A phenylalanine on a helix, flanked by leucine and tyrosine side chains, marked this site on a transposase from Bacillota. The binder was a nanobody, numbered sequentially along its chain. All structures and binding effects below came from calculation, not experiment.

Target sequence: RCLVHIQRNICAKVRVSDRKEVANEFKEVYRSKSKEEAVTSLKKFIDKWKHKYPSMVKSLSNNDYLFTFYDYPESV

Starting nanobody: QVQLVESGGGSVQAGGSLRLSCAASGSIEGAEGVGWYRQAPGKQRELVAAIIKRGRLIYADFVKGRFTISRDNAKNTVYLQMNSLKPEDTAVYYCKAEFFDVDSDELFKNYWGQGTQVTVSS

Predicted starting complex, target first:
Amino acid sequence: RCLVHIQRNICAKVRVSDRKEVANEFKEVYRSKSKEEAVTSLKKFIDKWKHKYPSMVKSLSNNDYLFTFYDYPESV
Amino acid sequence: QVQLVESGGGSVQAGGSLRLSCAASGSIEGAEGVGWYRQAPGKQRELVAAIIKRGRLIYADFVKGRFTISRDNAKNTVYLQMNSLKPEDTAVYYCKAEFFDVDSDELFKNYWGQGTQVTVSS
């Protein structure tokens, strides 16, 4: 549910032709099995799309649902 | 850079209460999340409670309404009111503040306090 809200906000700032790719790649952040994996995947996502969609990338800082990372166990 | 100092830990009897404080050296108003974790000997550190952006509160299931997290932004301080304490709550309690910056190499900056011991005797 939180993922659906995040993906909707992201896709609103992305051209239709890129929406499926962007949404699928962001889903990998949410599917990660540890916070470290999630952060690595998020960094890759940001680096890939930052120059094409800077507004979308900046919006990640304001999204309440991004911090579902608190659902990940602390592995170290 | 933020430094966190916990206080308010100690020993209490089961059923008792303690109030933990976490004083931050700078503003925590912009933090993506601020909250409390605990670690008992031989166990993994686990989330107890957090305040995330826009004031949303997160509690672990084991809290069951016994603990309340709150924040005083003017004092840069986060509180954990712990009521109806059980021996199972015995642990070191850590304050954590997390900041997110899409432009930083690390994305997330995590600041941890040194921890404060809570001991609940039966």

That phenylalanine was the target's F67. At the start, the binder's CDR3 laid F100, V102, L107 and F108 against a hydrophobic surface that included target V39, L42, I46 and F67. Each variant was compared with the reference, the best design up to then.

## Variant 1: V34M, N110D

With V34M in CDR1 and N110D in CDR3, computed binding went down. V34 had made no steady contact, and N110 only grazed target K35. The variant had no reliable pose, and the old contacts did not explain the loss.

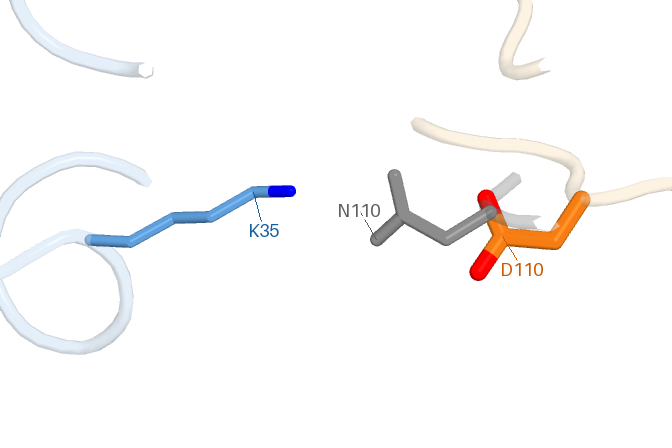
N110D near target K35, with the old side chain gray, the new one orange and target residues blue. Dashes in these pictures mark polar contacts in a single prediction; only those that persist from model to model count as bonds in the text.

## Variant 2: E32V, K53S, E98L

E32V in CDR1, K53S in CDR2 and E98L in CDR3 together ranked better and became the reference. V32 packed on target F67, which E32 had only brushed. L98 traded a salt bridge with target K35 for packing on F67 and Y70, while S53 gave up the lysine's hydrogen bond to the target's S61 backbone.

The pose shifted, bringing framework Y37 and L47 to target D71 and Y72. Replacing carboxylates with hydrocarbon beside aromatic rings plausibly helped, though no swap was isolated.

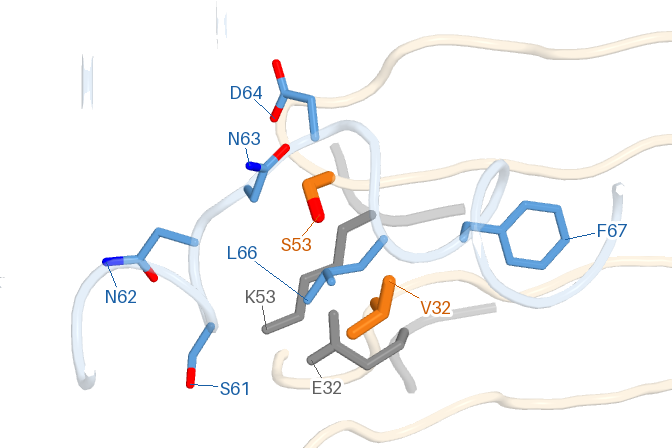
K53S and E32V near target S61, N63, D64 and F67.

## Variant 3: F108M

F108M, in CDR3, was predicted to bind far worse. The ring had rested on target V39, L42, L66 and Y70, and methionine gave no dependable pose. A flexible chain, although hydrophobic, probably could not replace that broad, rigid face.

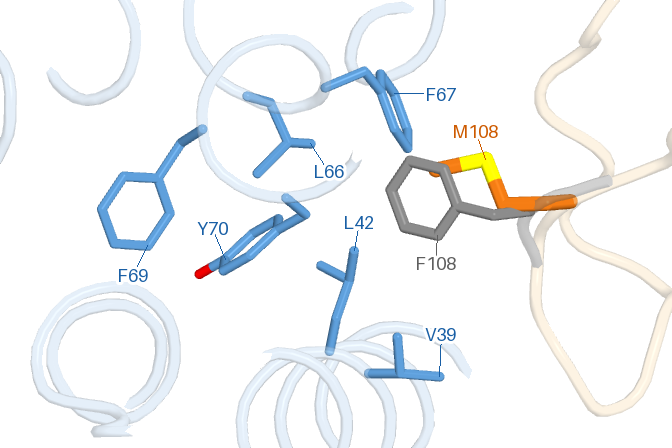
F108M amid target V39, L42, L66 and Y70.

## Variant 4: I28L, I52Y

Pairing I28L in CDR1 with I52Y in CDR2 outperformed the reference in silico, and both swaps were kept. Position 28 had no steady contact before or after. Y52 retained isoleucine's packing on target D64 and F67, added T68 and D71, and hydrogen-bonded to D71.

Nearby, binder R54 lost its salt bridge to target D64, but R54 and G55 gained backbone hydrogen bonds to it. Tyrosine, offering both a ring and a hydroxyl, was the likelier contributor.

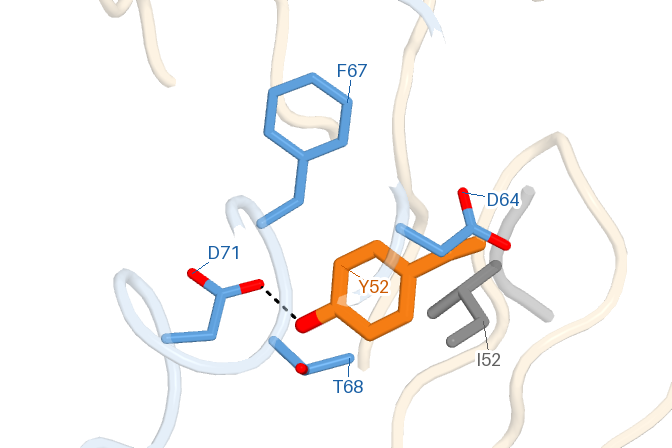
I52Y beside target D64, F67, T68 and D71.

## Variant 5: S53Y, F100W, N110Y

The swaps S53Y, F100W and N110Y ranked far lower. Previously, S53 had skimmed target D64, F100 had packed on L42, L60, S61 and F67, and N110 had hydrogen-bonded to Y70. No convincing pose remained. Three larger side chains may have crowded the interface.

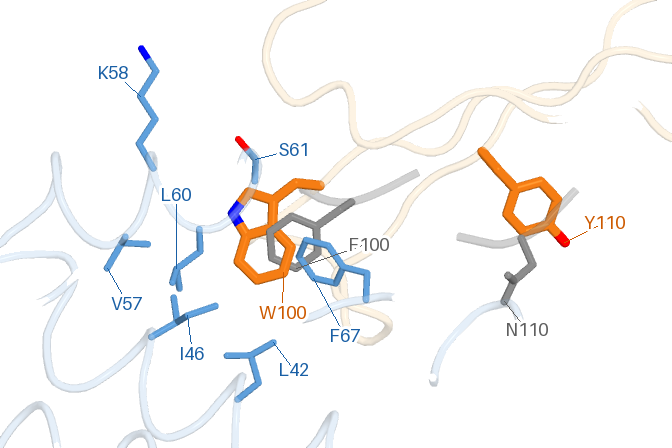
F100W and N110Y, with target L42, L60, S61 and F67.

## Variant 6: F108R

Computed binding fell sharply with F108R. Phenylalanine had covered target V39, L42, F67 and Y70, whereas the arginine variant could not be placed reliably. This surface presumably offered a charge little compensation for losing water.

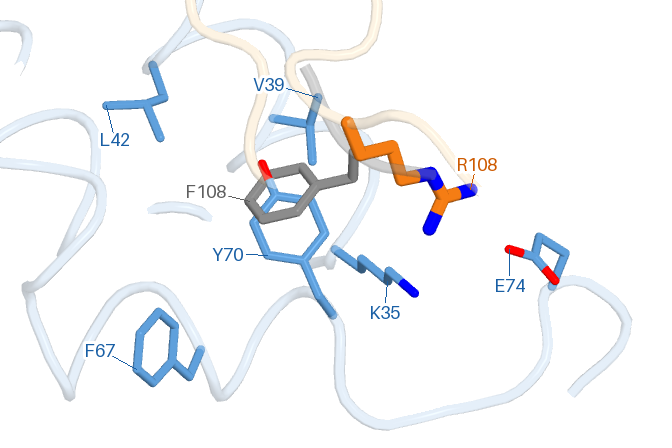
F108R among target V39, L42, F67 and Y70.

## Variant 7: F100S

On its own, F100S ranked far worse. The ring had bridged target L42, L60, S61 and F67, and without it the model found no secure pose. A small, polar serine would likely leave that hydrophobic patch uncovered.

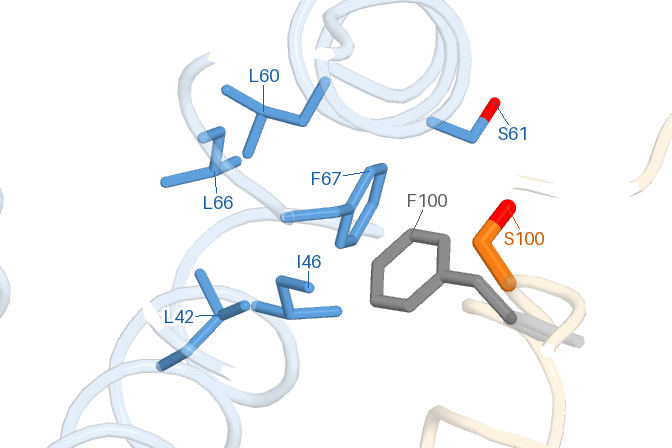
F100S facing target L42, L60, S61 and F67.

## Variant 8: Y52F, D105E, F108L

Y52F in CDR2, with D105E and F108L in CDR3, underperformed in silico. Lacking the hydroxyl, F52 lost the hydrogen bond to target D71 and packed only on D64 and F67. E105 lost aspartate's salt bridge to target K43. L108 still reached F67 and Y70, but not V39 or L42. Each conservative swap shed contacts, so any could have contributed.

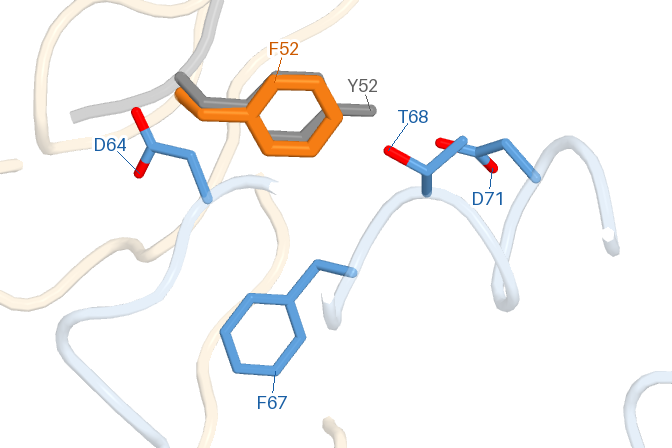
Y52F alongside target D64, F67, T68 and D71.

## Variant 9: S53D, I58N

Two CDR2 swaps, S53D and I58N, were predicted to bind much worse. N58 kept isoleucine's packing on target Y72 and added a hydrogen bond, while binder Y52 slipped off T68. D53, like serine, scarcely met target D64. Repulsion between those aspartates was possible, but the contacts hardly explained so large a drop.

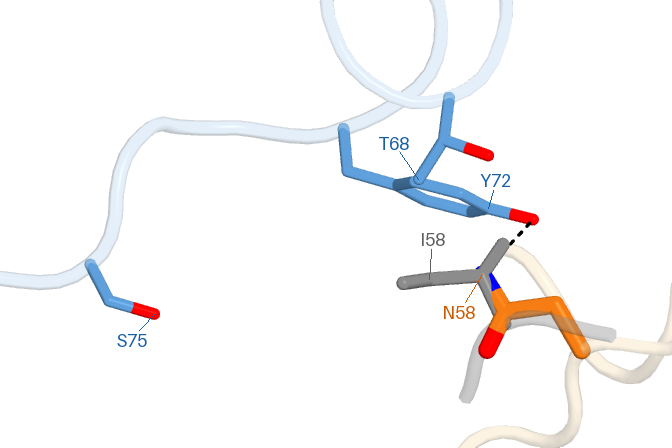
I58N near target T68, Y72 and S75.

## Variant 10: G55R, F108T

Combining G55R with F108T sent computed binding far down. G55 had made a backbone hydrogen bond to target D64, and F108 had spanned V39, L42, F67 and Y70. No trustworthy pose emerged. Threonine was probably too small for that span, and replacing glycine may also have strained CDR2.

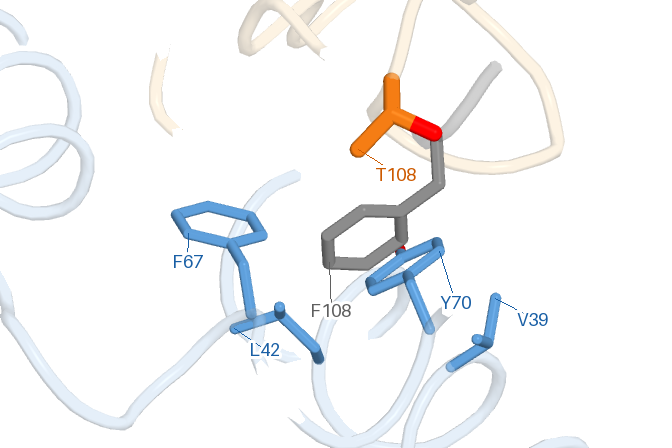
F108T opposite target V39, L42, F67 and Y70.

## Variant 11: R56K, L107G

R56K in CDR2 plus L107G in CDR3 ranked much lower. R56 had packed on target D64, Y65 and T68, with a backbone hydrogen bond to D64, and L107 had lain on L42, K43 and I46. The new pose was uncertain. Lysine preserved charge whereas glycine removed a whole side chain, making L107G the stronger suspect.

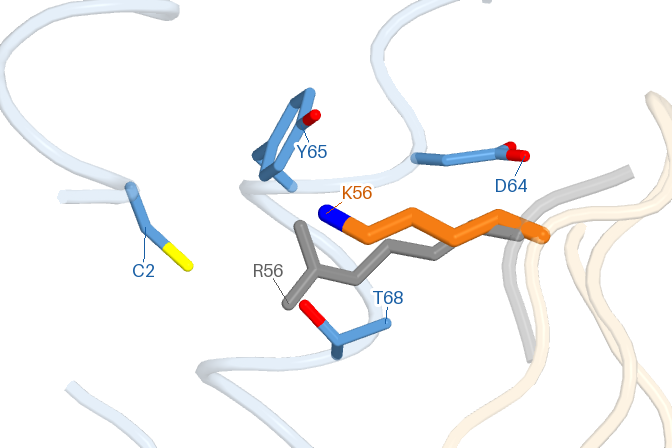
R56K laid onto the reference pose, by target D64, Y65 and T68.

## Variant 12: K96P, F100R

The CDR3 pair K96P and F100R underperformed heavily in silico. K96 had formed a salt bridge with target D71, and F100 had covered L42, L60, S61 and F67. No pose was reliable. Proline could not keep that bridge, and arginine brought charge to a hydrophobic patch, so either might have sufficed.

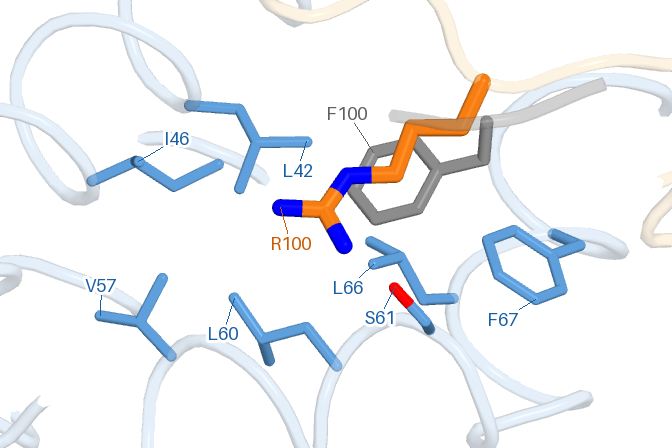
F100R overlaid on the reference pose, with target L42, L60, S61 and F67.

## Variant 13: Y52Q, L107F

With Y52Q and L107F, the design ranked far worse. Y52 had joined packing on target F67 to a hydrogen bond with D71, while L107 had fitted against L42, K43 and I46. The variant's placement was unresolved. Glutamine lacked the ring, and phenylalanine may have been too bulky for leucine's place.

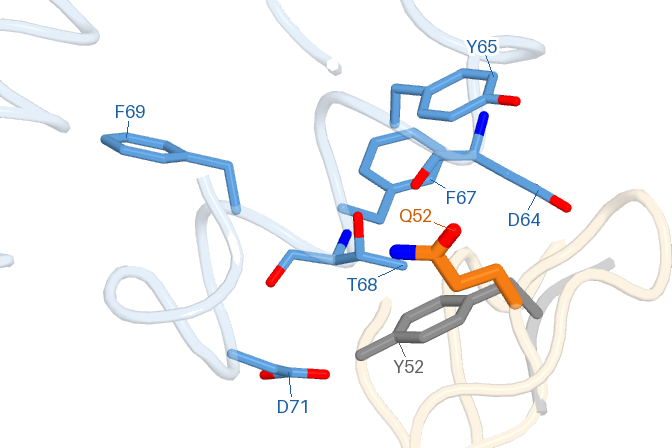
Y52Q placed on the reference pose, near target D64, F67, T68 and D71.

## Variant 14: V32L, N110S

Computed binding declined with V32L and N110S. The longer L32 packed on target L66 instead of F67, and S110 lost asparagine's hydrogen bond to Y70. Binder G55 and R56 also lost their backbone bonds to target D64, suggesting that CDR2 sat less snugly.

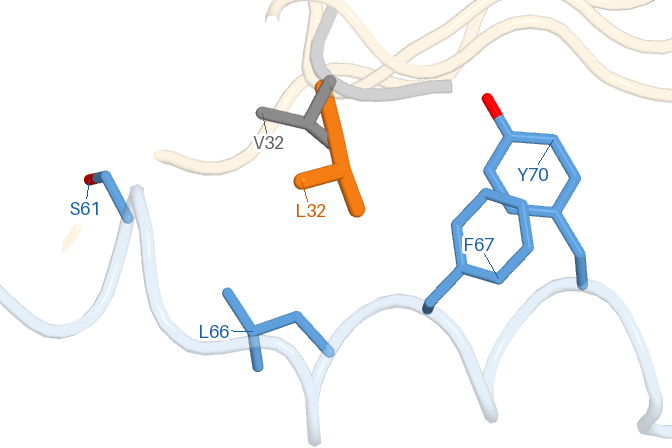
V32L near target S61, L66, F67 and Y70.

## Variant 15: N110D

N110D alone ranked higher and became the reference. Aspartate only grazed target Y70, where asparagine had hydrogen-bonded, and binder D105 lost its salt bridge to K43. The contacts therefore did not explain the gain. The same swap had appeared in variant 1, but with V34M and on a different background.

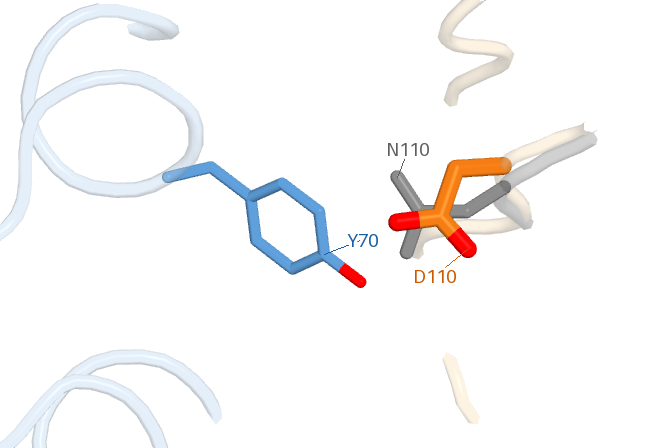
N110D next to target Y70.

## Variant 16: V32N, Y52G

V32N together with Y52G was predicted to bind far worse. N32 exchanged packing on target F67 for a hydrogen bond to the S61 backbone. G52 lost tyrosine's contacts with F67 and D71 and merely brushed D64. Binder F100 and F108 also left F67, and although I58 moved onto it, uncovering that ring was probably costly.

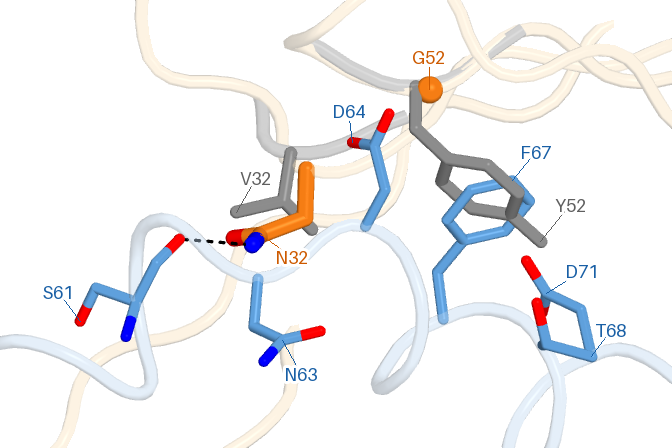
V32N and Y52G around target S61, D64, F67 and D71.

## Variant 17: L107E, D110K

L107E and D110K ranked far below the reference. L107 had packed on target L42, K43 and I46, while D110 had lightly touched Y70. No credible pose was found. Glutamate likely suited the hydrophobic neighbours poorly despite the nearby lysine, though the charge reversal at 110 could also have mattered.

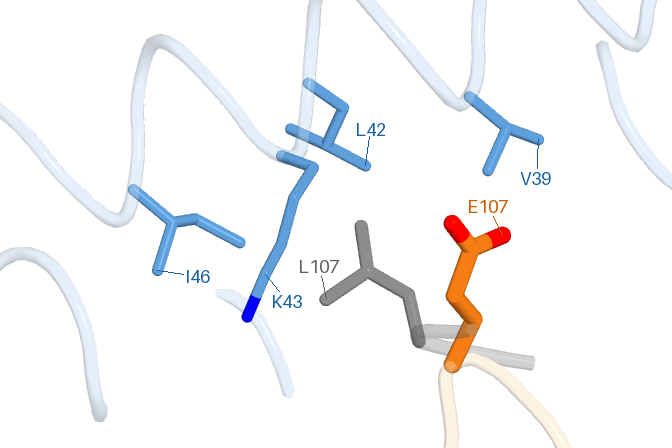
L107E superimposed on the reference pose, among target V39, L42, K43 and I46.

## The resulting design

Variant 15 was the best overall, carrying I28L, E32V, I52Y, K53S, E98L and N110D. It ranked far better than the start, with a confidently predicted interface.

Final nanobody: QVQLVESGGGSVQAGGSLRLSCAASGSLEGAVGVGWYRQAPGKQRELVAAIYSRGRLIYADFVKGRFTISRDNAKNTVYLQMNSLKPEDTAVYYCKALFFDVDSDELFKDYWGQGTQVTVSS

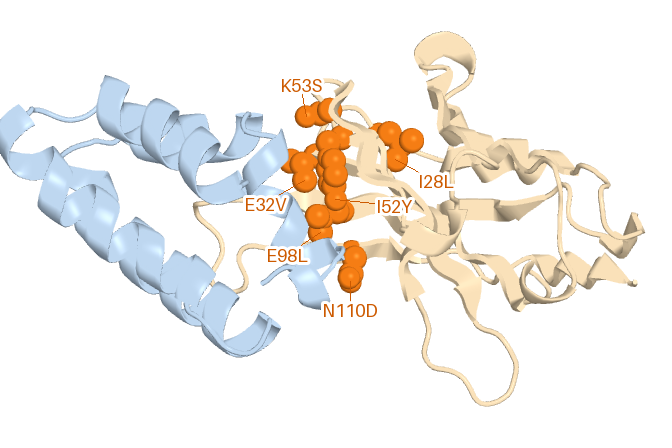
The final complex, with the target pale blue, the binder pale orange and changed side chains as orange spheres.

The predictions favored hydrophobic cover over target L42, F67 and Y70. Binder F100 and F108 had the clearest support, since single swaps at either sharply lowered computed binding. V32, L98 and L107 completed that cover, though they were changed only in combinations.

At the polar edge, the models favored Y52, packing on target F67 while hydrogen-bonding to D71. Binder Y37 and K96 also engaged D71, and the backbone of CDR2 residues 54 to 56 held target D64. Aspartate was preferred to asparagine at binder position 110, for unclear reasons.

The predictions argued against shrinking or charging the side chains on the hydrophobic patch, and variants that enlarged them also ranked lower. An added hydrogen bond was no assurance of better computed binding, particularly when packing on target F67 was lost.